Variants of a nanobody designed against a dioxygenase ferredoxin subunit

The starting design is a 118-residue nanobody (VHH) modelled with its third hypervariable loop, CDR3, lying along a strand of the target and its framework resting against the adjoining surface. The target is the ferredoxin subunit of 3-phenylpropionate/trans-cinnamate dioxygenase from Burkholderiales. All structures and effects described here come from calculation, and none has been measured. Residues are numbered sequentially along each chain, not by an antibody convention.

Target sequence: MREVAIGAADSLEEGQRKLAFVDGRSVVVFNVAGQLRAIENSCPHNGASLANGRLDGSVLTCPAHGLRFDLRTGRMPGAGALCLSVLPVRIVEGQLMIALDTA

Starting nanobody sequence: EVQLVESGGGLVQPGGSLRLSCAASGFTFSRYAMSWVRQAPGKGLEWIGRIFTGGGTQYNPSLQSLVTISRDNSKNTLYLQMNSLRAEDTATYYCARDVGKELVIDYWGQGTTVTVSS

Backbone model:
């Protein structure tokens, strides 16, 4: 497991997002109603980027095919079977840290 | 507020060249590293390269022979020169503000679309 500092936690306002490229991986962090949520930036449907997806409350819409995912759970609303890859987030001395693993 | 506006995209034939521009405002441009990122249709994001405040550059090894990044701090403008373009270079190209030791982007523009087609 590897932690990556992606800047001051207070620089990410509600409704904003940050994008990081680490070890050939793209990750996105969202501020959802004051809660920080991090995901791998790969739509589980086809690998498309989620970075420009529309965020309605906690629900992110993939811009490629319109699939919807709840960032609180990583799951599609309703009966959908696809899941986002959710990454652990913590704040250390005001810095936003994302935990990355090899899995 | 930070704004990044890309321009210069369009249709280009294979083997052609294109120069993209990015107008930056709302921050002290000369104090930030900058990156270019692209997204081919239906694909994830691919980092192209970065330029540091002092003018040094770092490129994605798979693209380094095709691209050159430059900046003009007096005009708050970032540039991407692309040569020998191929159909797989068709993508939306984004100008990005680079803020970390790791490759971290806190703002990016709406993008400009490049289509490489015969």
């Amino acid at each position: 497991m590897r932690e990556v500092a992606i800047g001051a936690a207070d620089s990410l306002e509600e409704g904003q997002r940050k994008l990081a490229f680490v070890d050939g991986r793209s990750v996105v962090v969202f501020n959802v109603a004051g809660q920080l949520r991090a995901i791998e930036n790969s739509c589980p449907h086809n690998g498309a980027s989620l970075a420009n997806g529309r965020l309605d409350g906690s629900v992110l819409t993939c811009p490629a095919h319109g699939l919807r995912f709840d960032l609180r759970t990583g799951r599609m609303p309703g009966a959908g079977a696809l899941c986002l890859s959710v990454l652990p987030v913590r704040i250390v001395e005001g810095q936003l840290m994302i935990a990355l693993d090899t899995a | 507020e930070v704004q990044l506006v890309e321009s210069g995209g369009g249709l280009v034939q294979p083997g052609g060249s294109l120069r993209l521009s990015c107008a930056a405002s709302g921050f002290t441009f000369s104090r930030y590293a900058m990156s270019w990122v692209r997204q081919a249709p239906g694909k994830g994001l691919e980092w192209i390269g970065r330029i540091f405040t002092g003018g040094g550059t770092q490129y994605n090894p798979s693209l380094q022979s095709l691209v050159t990044i430059s900046r003009d701090n007096s005009k708050n403008t970032l540039y991407l020169q692309m040569n020998s373009l191929r159909a797989e270079d068709t993508a939306t190209y984004y100008c990005a503000r680079d803020v970390g030791k790791e490759l971290v982007i806190d703002y990016w523009g709406q993008g400009t679309t490049v289509t490489v087609s015969s």

In CDR3, L103 forms a backbone hydrogen bond with target F21 and lies against that residue, while binder I105 forms one with target L19 and contacts both L19 and F21. Binder E102 makes a salt bridge with target R2 and touches V4, binder V104 meets target I6, and binder D106 rests on target K18.

From the framework, V37, L45 and W47 gather around target F21, and L45 also reaches target L19 and S49. The backbone of binder K43 hydrogen-bonds to that of target S49. Binder W108 lies against target R17, L19 and A51 and hydrogen-bonds to N52. Each variant is made from the best design so far, called the parent, and is compared with it.

The binder replacement I105T is predicted to weaken binding. Threonine keeps the branched shape of isoleucine but is smaller and carries a hydroxyl, which probably suits the nonpolar side chains of target L19 and F21 less well. The variant has no reliable modelled position on the target, so its own contacts are unknown, and the parent is kept.

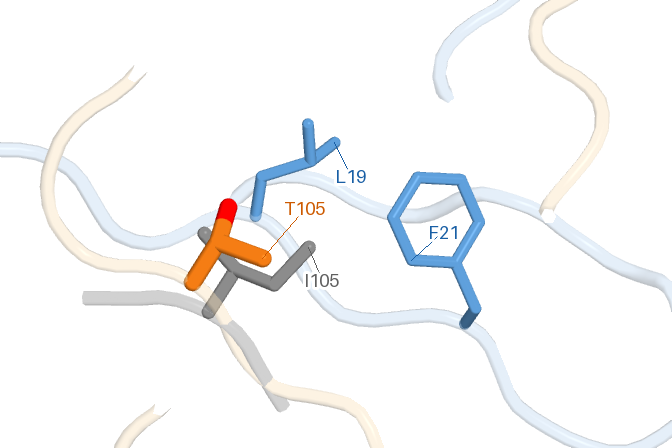
Close-up of I105T with target L19 and F21, showing the old side chain in gray, the new one in orange and the target residues in blue. Only one of the repeated predictions is pictured each time, with dashes for its possible hydrogen bonds; the description keeps to bonds found in a majority of the models.

E102R is disfavored by the calculation. The parent's glutamate pairs with target R2, and arginine would put a positive charge near another positive charge. Repulsion is a plausible cause, although the complex is too uncertain to show where the new side chain goes.

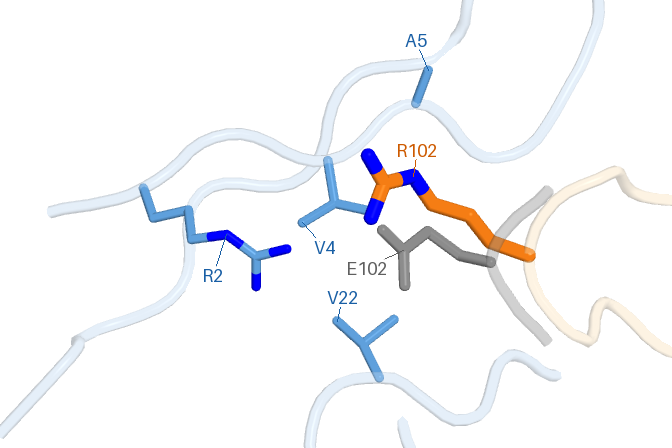
E102R is shown with target R2, V4, A5 and V22.

With D106E, predicted binding is weaker. The replacement preserves the negative charge next to target K18 and lengthens the side chain by a methylene group. No dependable pose emerges, but the result suggests that charge alone is insufficient here and that the short reach of aspartate matters.

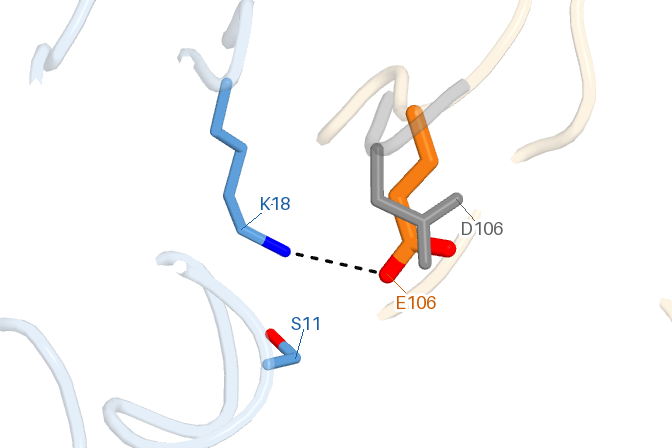
D106E is shown with target S11 and K18.

D106I, at the same position, is predicted to be damaging. Isoleucine could in principle lie along the hydrocarbon part of target K18, but it gives up the charge that complements lysine and adds bulk close to the backbone. Either change may be responsible, as the variant cannot be placed with confidence.

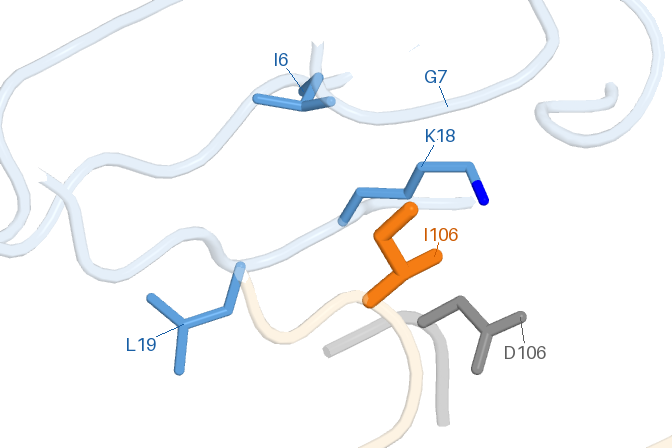
Close-up of D106I with target I6, G7, K18 and L19.

E102D+V104K+D106L is predicted to bind much more weakly than the parent. It shortens the acid that pairs with target R2, puts a charge where valine meets the nonpolar target I6, and removes the acid beside target K18. Lysine against isoleucine looks a poor match, but the arrangement of the complex is unresolved and the loss cannot be assigned to any one replacement.

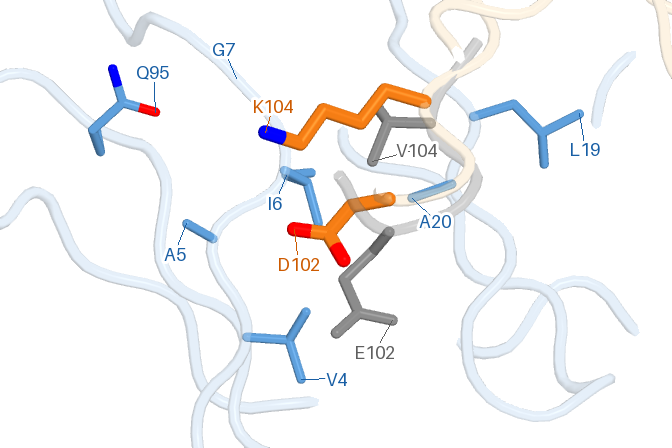
V104K and E102D are shown with target residues including V4, A5, I6 and L19.

For E102Q+L103Q+D106R, the calculation gives weaker binding. Glutamine at 102 cannot form a salt bridge with target R2, glutamine at 103 offers a polar amide to the ring of target F21, and arginine at 106 brings like charge toward target K18. Any of these could contribute, and there is no trustworthy model to separate them.

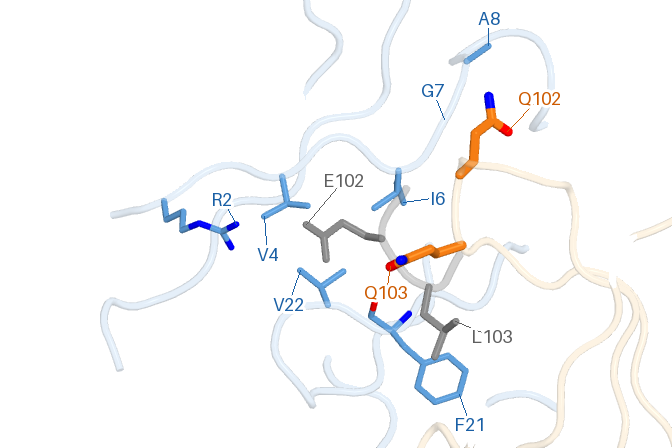
L103Q and E102Q are shown with target residues including R2, V4, F21 and V22.

The combination E102Y+L103M+V104L is predicted to be damaging. Positions 103 and 104 stay nonpolar, although their shapes change against target F21 and I6, and an aromatic ring replaces the acid near target R2. The new contacts are uncertain. The result suggests that hydrophobic character along this stretch does not by itself ensure a fit.

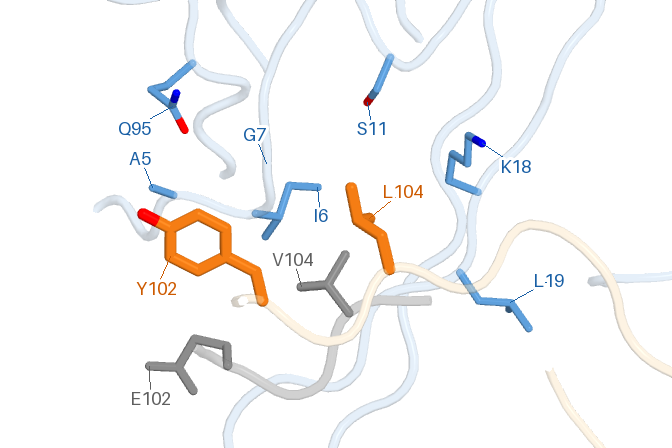
Close-up of V104L and E102Y with target residues including A5, I6, K18 and L19.

I105L is predicted to be tolerated, with binding essentially unchanged. Leucine retains the backbone hydrogen bond to target L19 and sits against L19 and F21, as isoleucine does. The site appears to accept either branching pattern in an aliphatic side chain of this size. With no clear gain, the parent keeps I105.

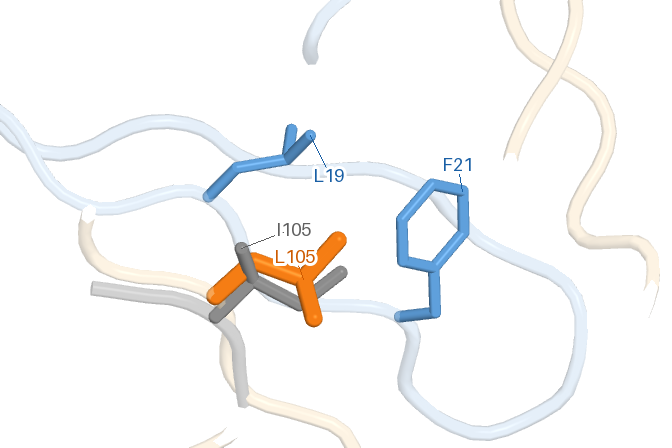
I105L is shown with target L19 and F21.

Y107N is predicted to weaken binding. The parent's tyrosine, at the end of CDR3, only grazes target Q16, and the variant gives no reliable pose, so the contacts do not explain the loss. The starting design remains the parent.

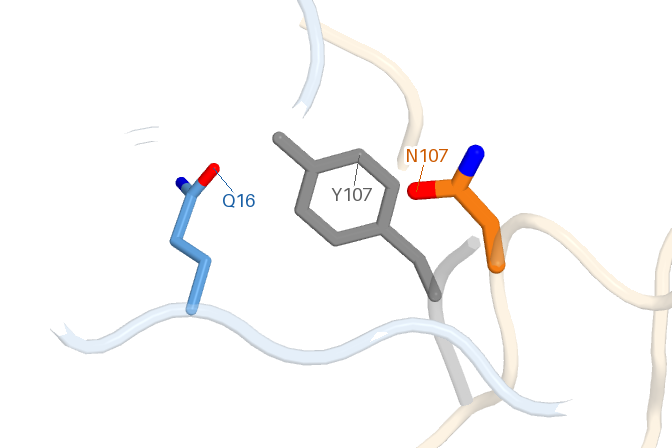
Y107N is shown with target Q16.

D106Q is disfavored by the calculation. Glutamine is polar and could hydrogen-bond to target K18, but it is neutral and longer than aspartate. Its actual contacts cannot be established. Together with D106E and D106I, the result points to a preference for a short acidic side chain.

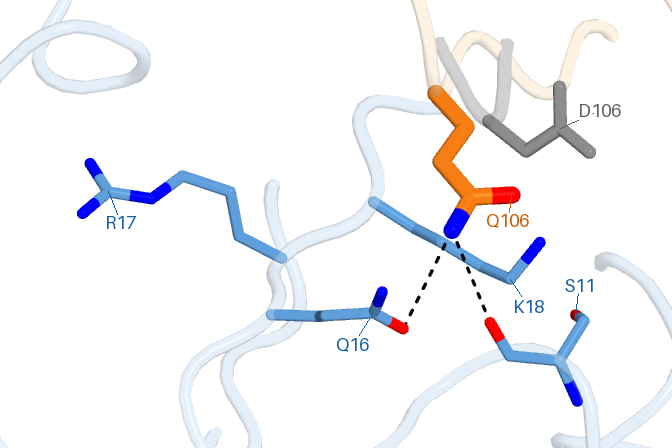
Close-up of D106Q with target S11, Q16, R17 and K18.

L103I is predicted to strengthen binding greatly, and this variant becomes the parent. Both residues make the backbone hydrogen bond with target F21 and rest against its side chain, so the contacts alone do not account for the gain. One possibility is that isoleucine, which branches next to the backbone, restricts the loop to a shape suited to pairing with the target strand.

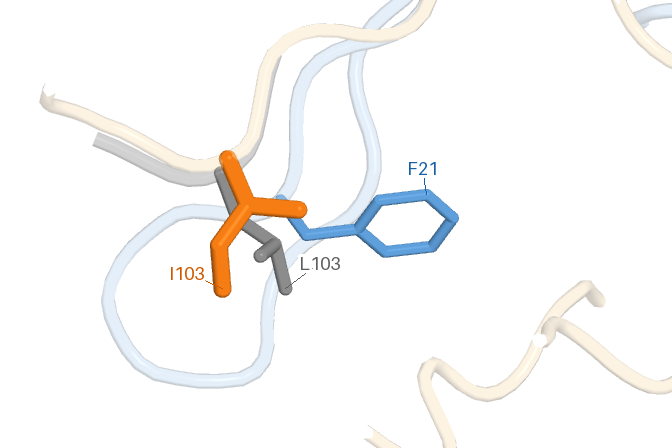
L103I is shown with target F21.

On this parent, E102I is predicted to be advantageous and is carried forward with I103. The salt bridge to target R2 and the contact with V4 are lost, and isoleucine only brushes target A5, I6 and V22. The salt bridge is therefore dispensable in this background. A nonpolar residue may sit more comfortably by these side chains, but such slight contacts explain little of the improvement.

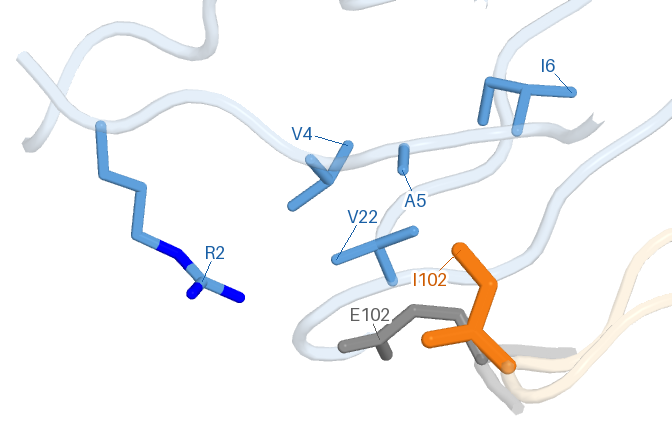
E102I is shown with target R2, V4, A5, I6 and V22.

I102D+I103P+Y107N is predicted to bind more tightly and becomes the parent. Binder D102 rests against target V22, and binder N107 has no persistent contact with the target. P103 keeps both the contact and the backbone hydrogen bond with target F21, which it can accept through its carbonyl even though proline has no amide hydrogen.

The proline ring may stiffen the loop while presenting a nonpolar surface, but no single replacement can be credited. Y107N is disfavored on its own in the starting design, and D102 also occurs in a strongly disfavored combination. Their effects may depend on their neighbors, or be outweighed by them.

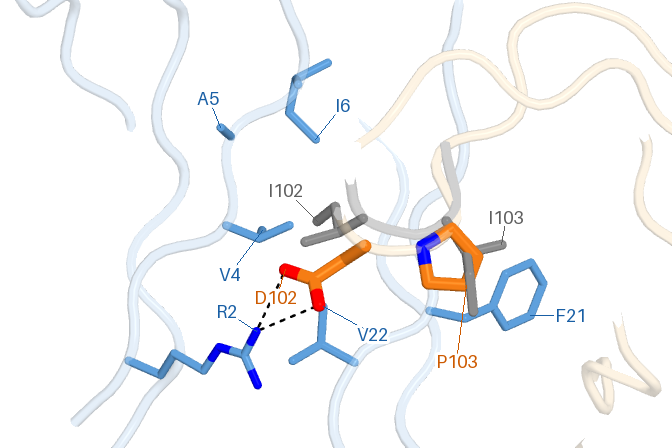
Close-up of I103P and I102D with target R2, V4, A5, I6, F21 and V22.

With D102G, predicted binding is far weaker, and the parent is retained. Glycine removes the side chain that meets target V22 and gives the backbone much more freedom. Since isoleucine serves at this position with very little contact, added flexibility may matter more than lost packing, although the model is too uncertain to confirm this.

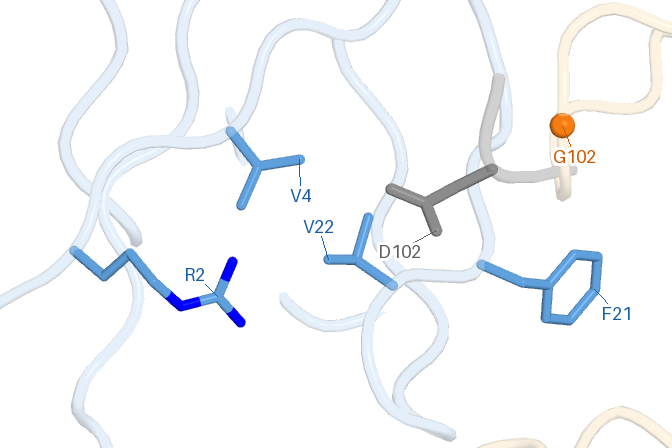
D102G is shown with target R2, V4, F21 and V22.

I105T, now made in the parent carrying D102, P103 and N107, is predicted to be severely damaging. The isoleucine still lies against target L19 and F21 in this parent, and the threonine variant again lacks a credible placement. The changes nearby do not appear to relieve the need for a nonpolar side chain at 105.

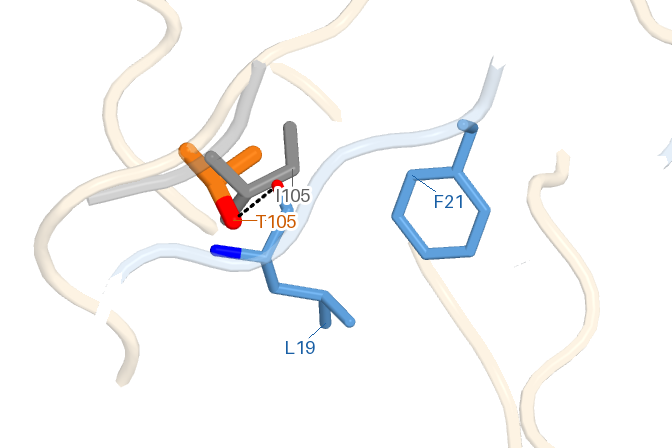
Close-up of I105T with target L19 and F21.

D106P is strongly disfavored by the calculation. Proline removes the acid that rests on target K18 and constrains the backbone directly after binder I105, which hydrogen-bonds to target L19. It may thus disturb both a side-chain contact and the strand pairing, though no well-defined complex is obtained. The residue accommodated at 103 does not transfer to this position.

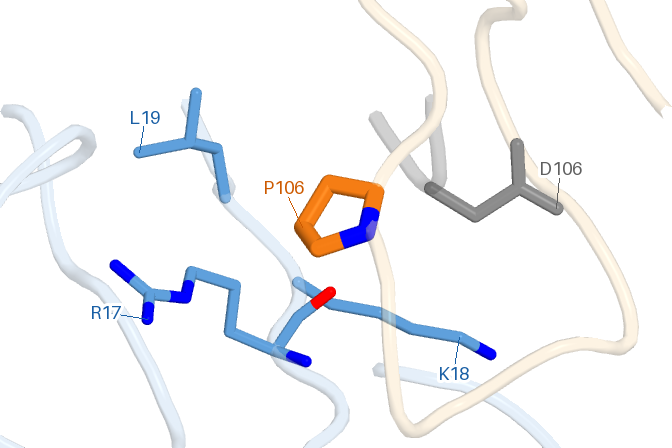
D106P, laid onto the earlier design's pose, is shown with target R17, K18 and L19.

I105W is predicted to bind much more weakly, leaving the parent unchanged. Tryptophan is largely nonpolar, but its rigid double ring is far bigger than isoleucine or leucine. It probably cannot fit against target L19 and F21, which the binder's framework also contacts. This crowding is inferred from the parent, because the variant's own pose is unreliable.

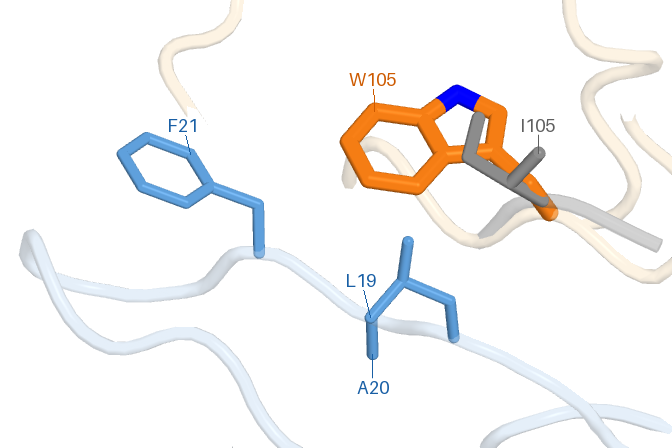
I105W is shown with target L19, A20 and F21.

The best design overall is the product of I102D+I103P+Y107N, which differs from the start by E102D+L103P+Y107N. Its predicted binding is far stronger than that of the starting design, and its interface is modelled with moderate confidence. It retains the original framework contacts and adds a backbone hydrogen bond between binder G44 and target G47.

Final nanobody sequence: EVQLVESGGGLVQPGGSLRLSCAASGFTFSRYAMSWVRQAPGKGLEWIGRIFTGGGTQYNPSLQSLVTISRDNSKNTLYLQMNSLRAEDTATYYCARDVGKDPVIDNWGQGTTVTVSS

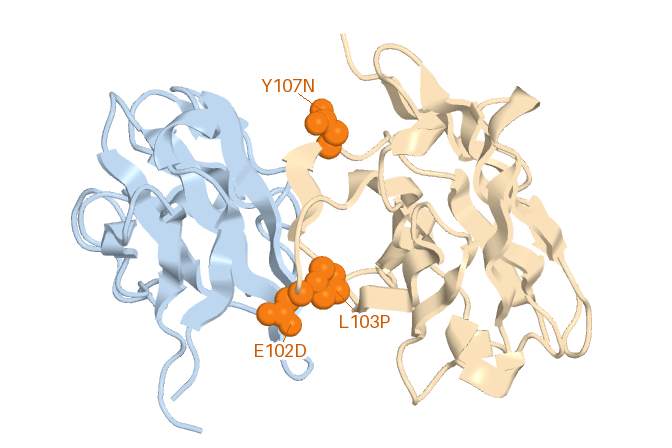
The whole final complex is shown with the target in pale blue, the binder in pale orange and the side chains that differ from the start as orange spheres.

The predictions favor a binder that pairs its CDR3 backbone with the target strand at L19 and F21 and covers those side chains with compact nonpolar residues. Binder positions 103 and 105 do both. At 103, isoleucine is strongly preferred to leucine, and proline is present in the best combination. At 105, isoleucine and leucine serve about equally. Binder V37, L45, W47 and W108 complete the modelled cover, with backbone bonds from K43 and G44 to a target loop, although no variant tests these framework positions.

On the flanks, the calculation favors aspartate at binder 106, beside target K18, over every alternative tried. Valine at binder 104 is a reasonable match for target I6, though it is varied only in combinations. Binder 102 can hold isoleucine or aspartate in a suitable background without a salt bridge, and asparagine at 107 is supported only alongside D102 and P103. The changes to avoid, on these predictions, are arginine or glycine at 102, a small polar or bulky aromatic residue at 105, and a longer side chain, a nonpolar one or proline at 106.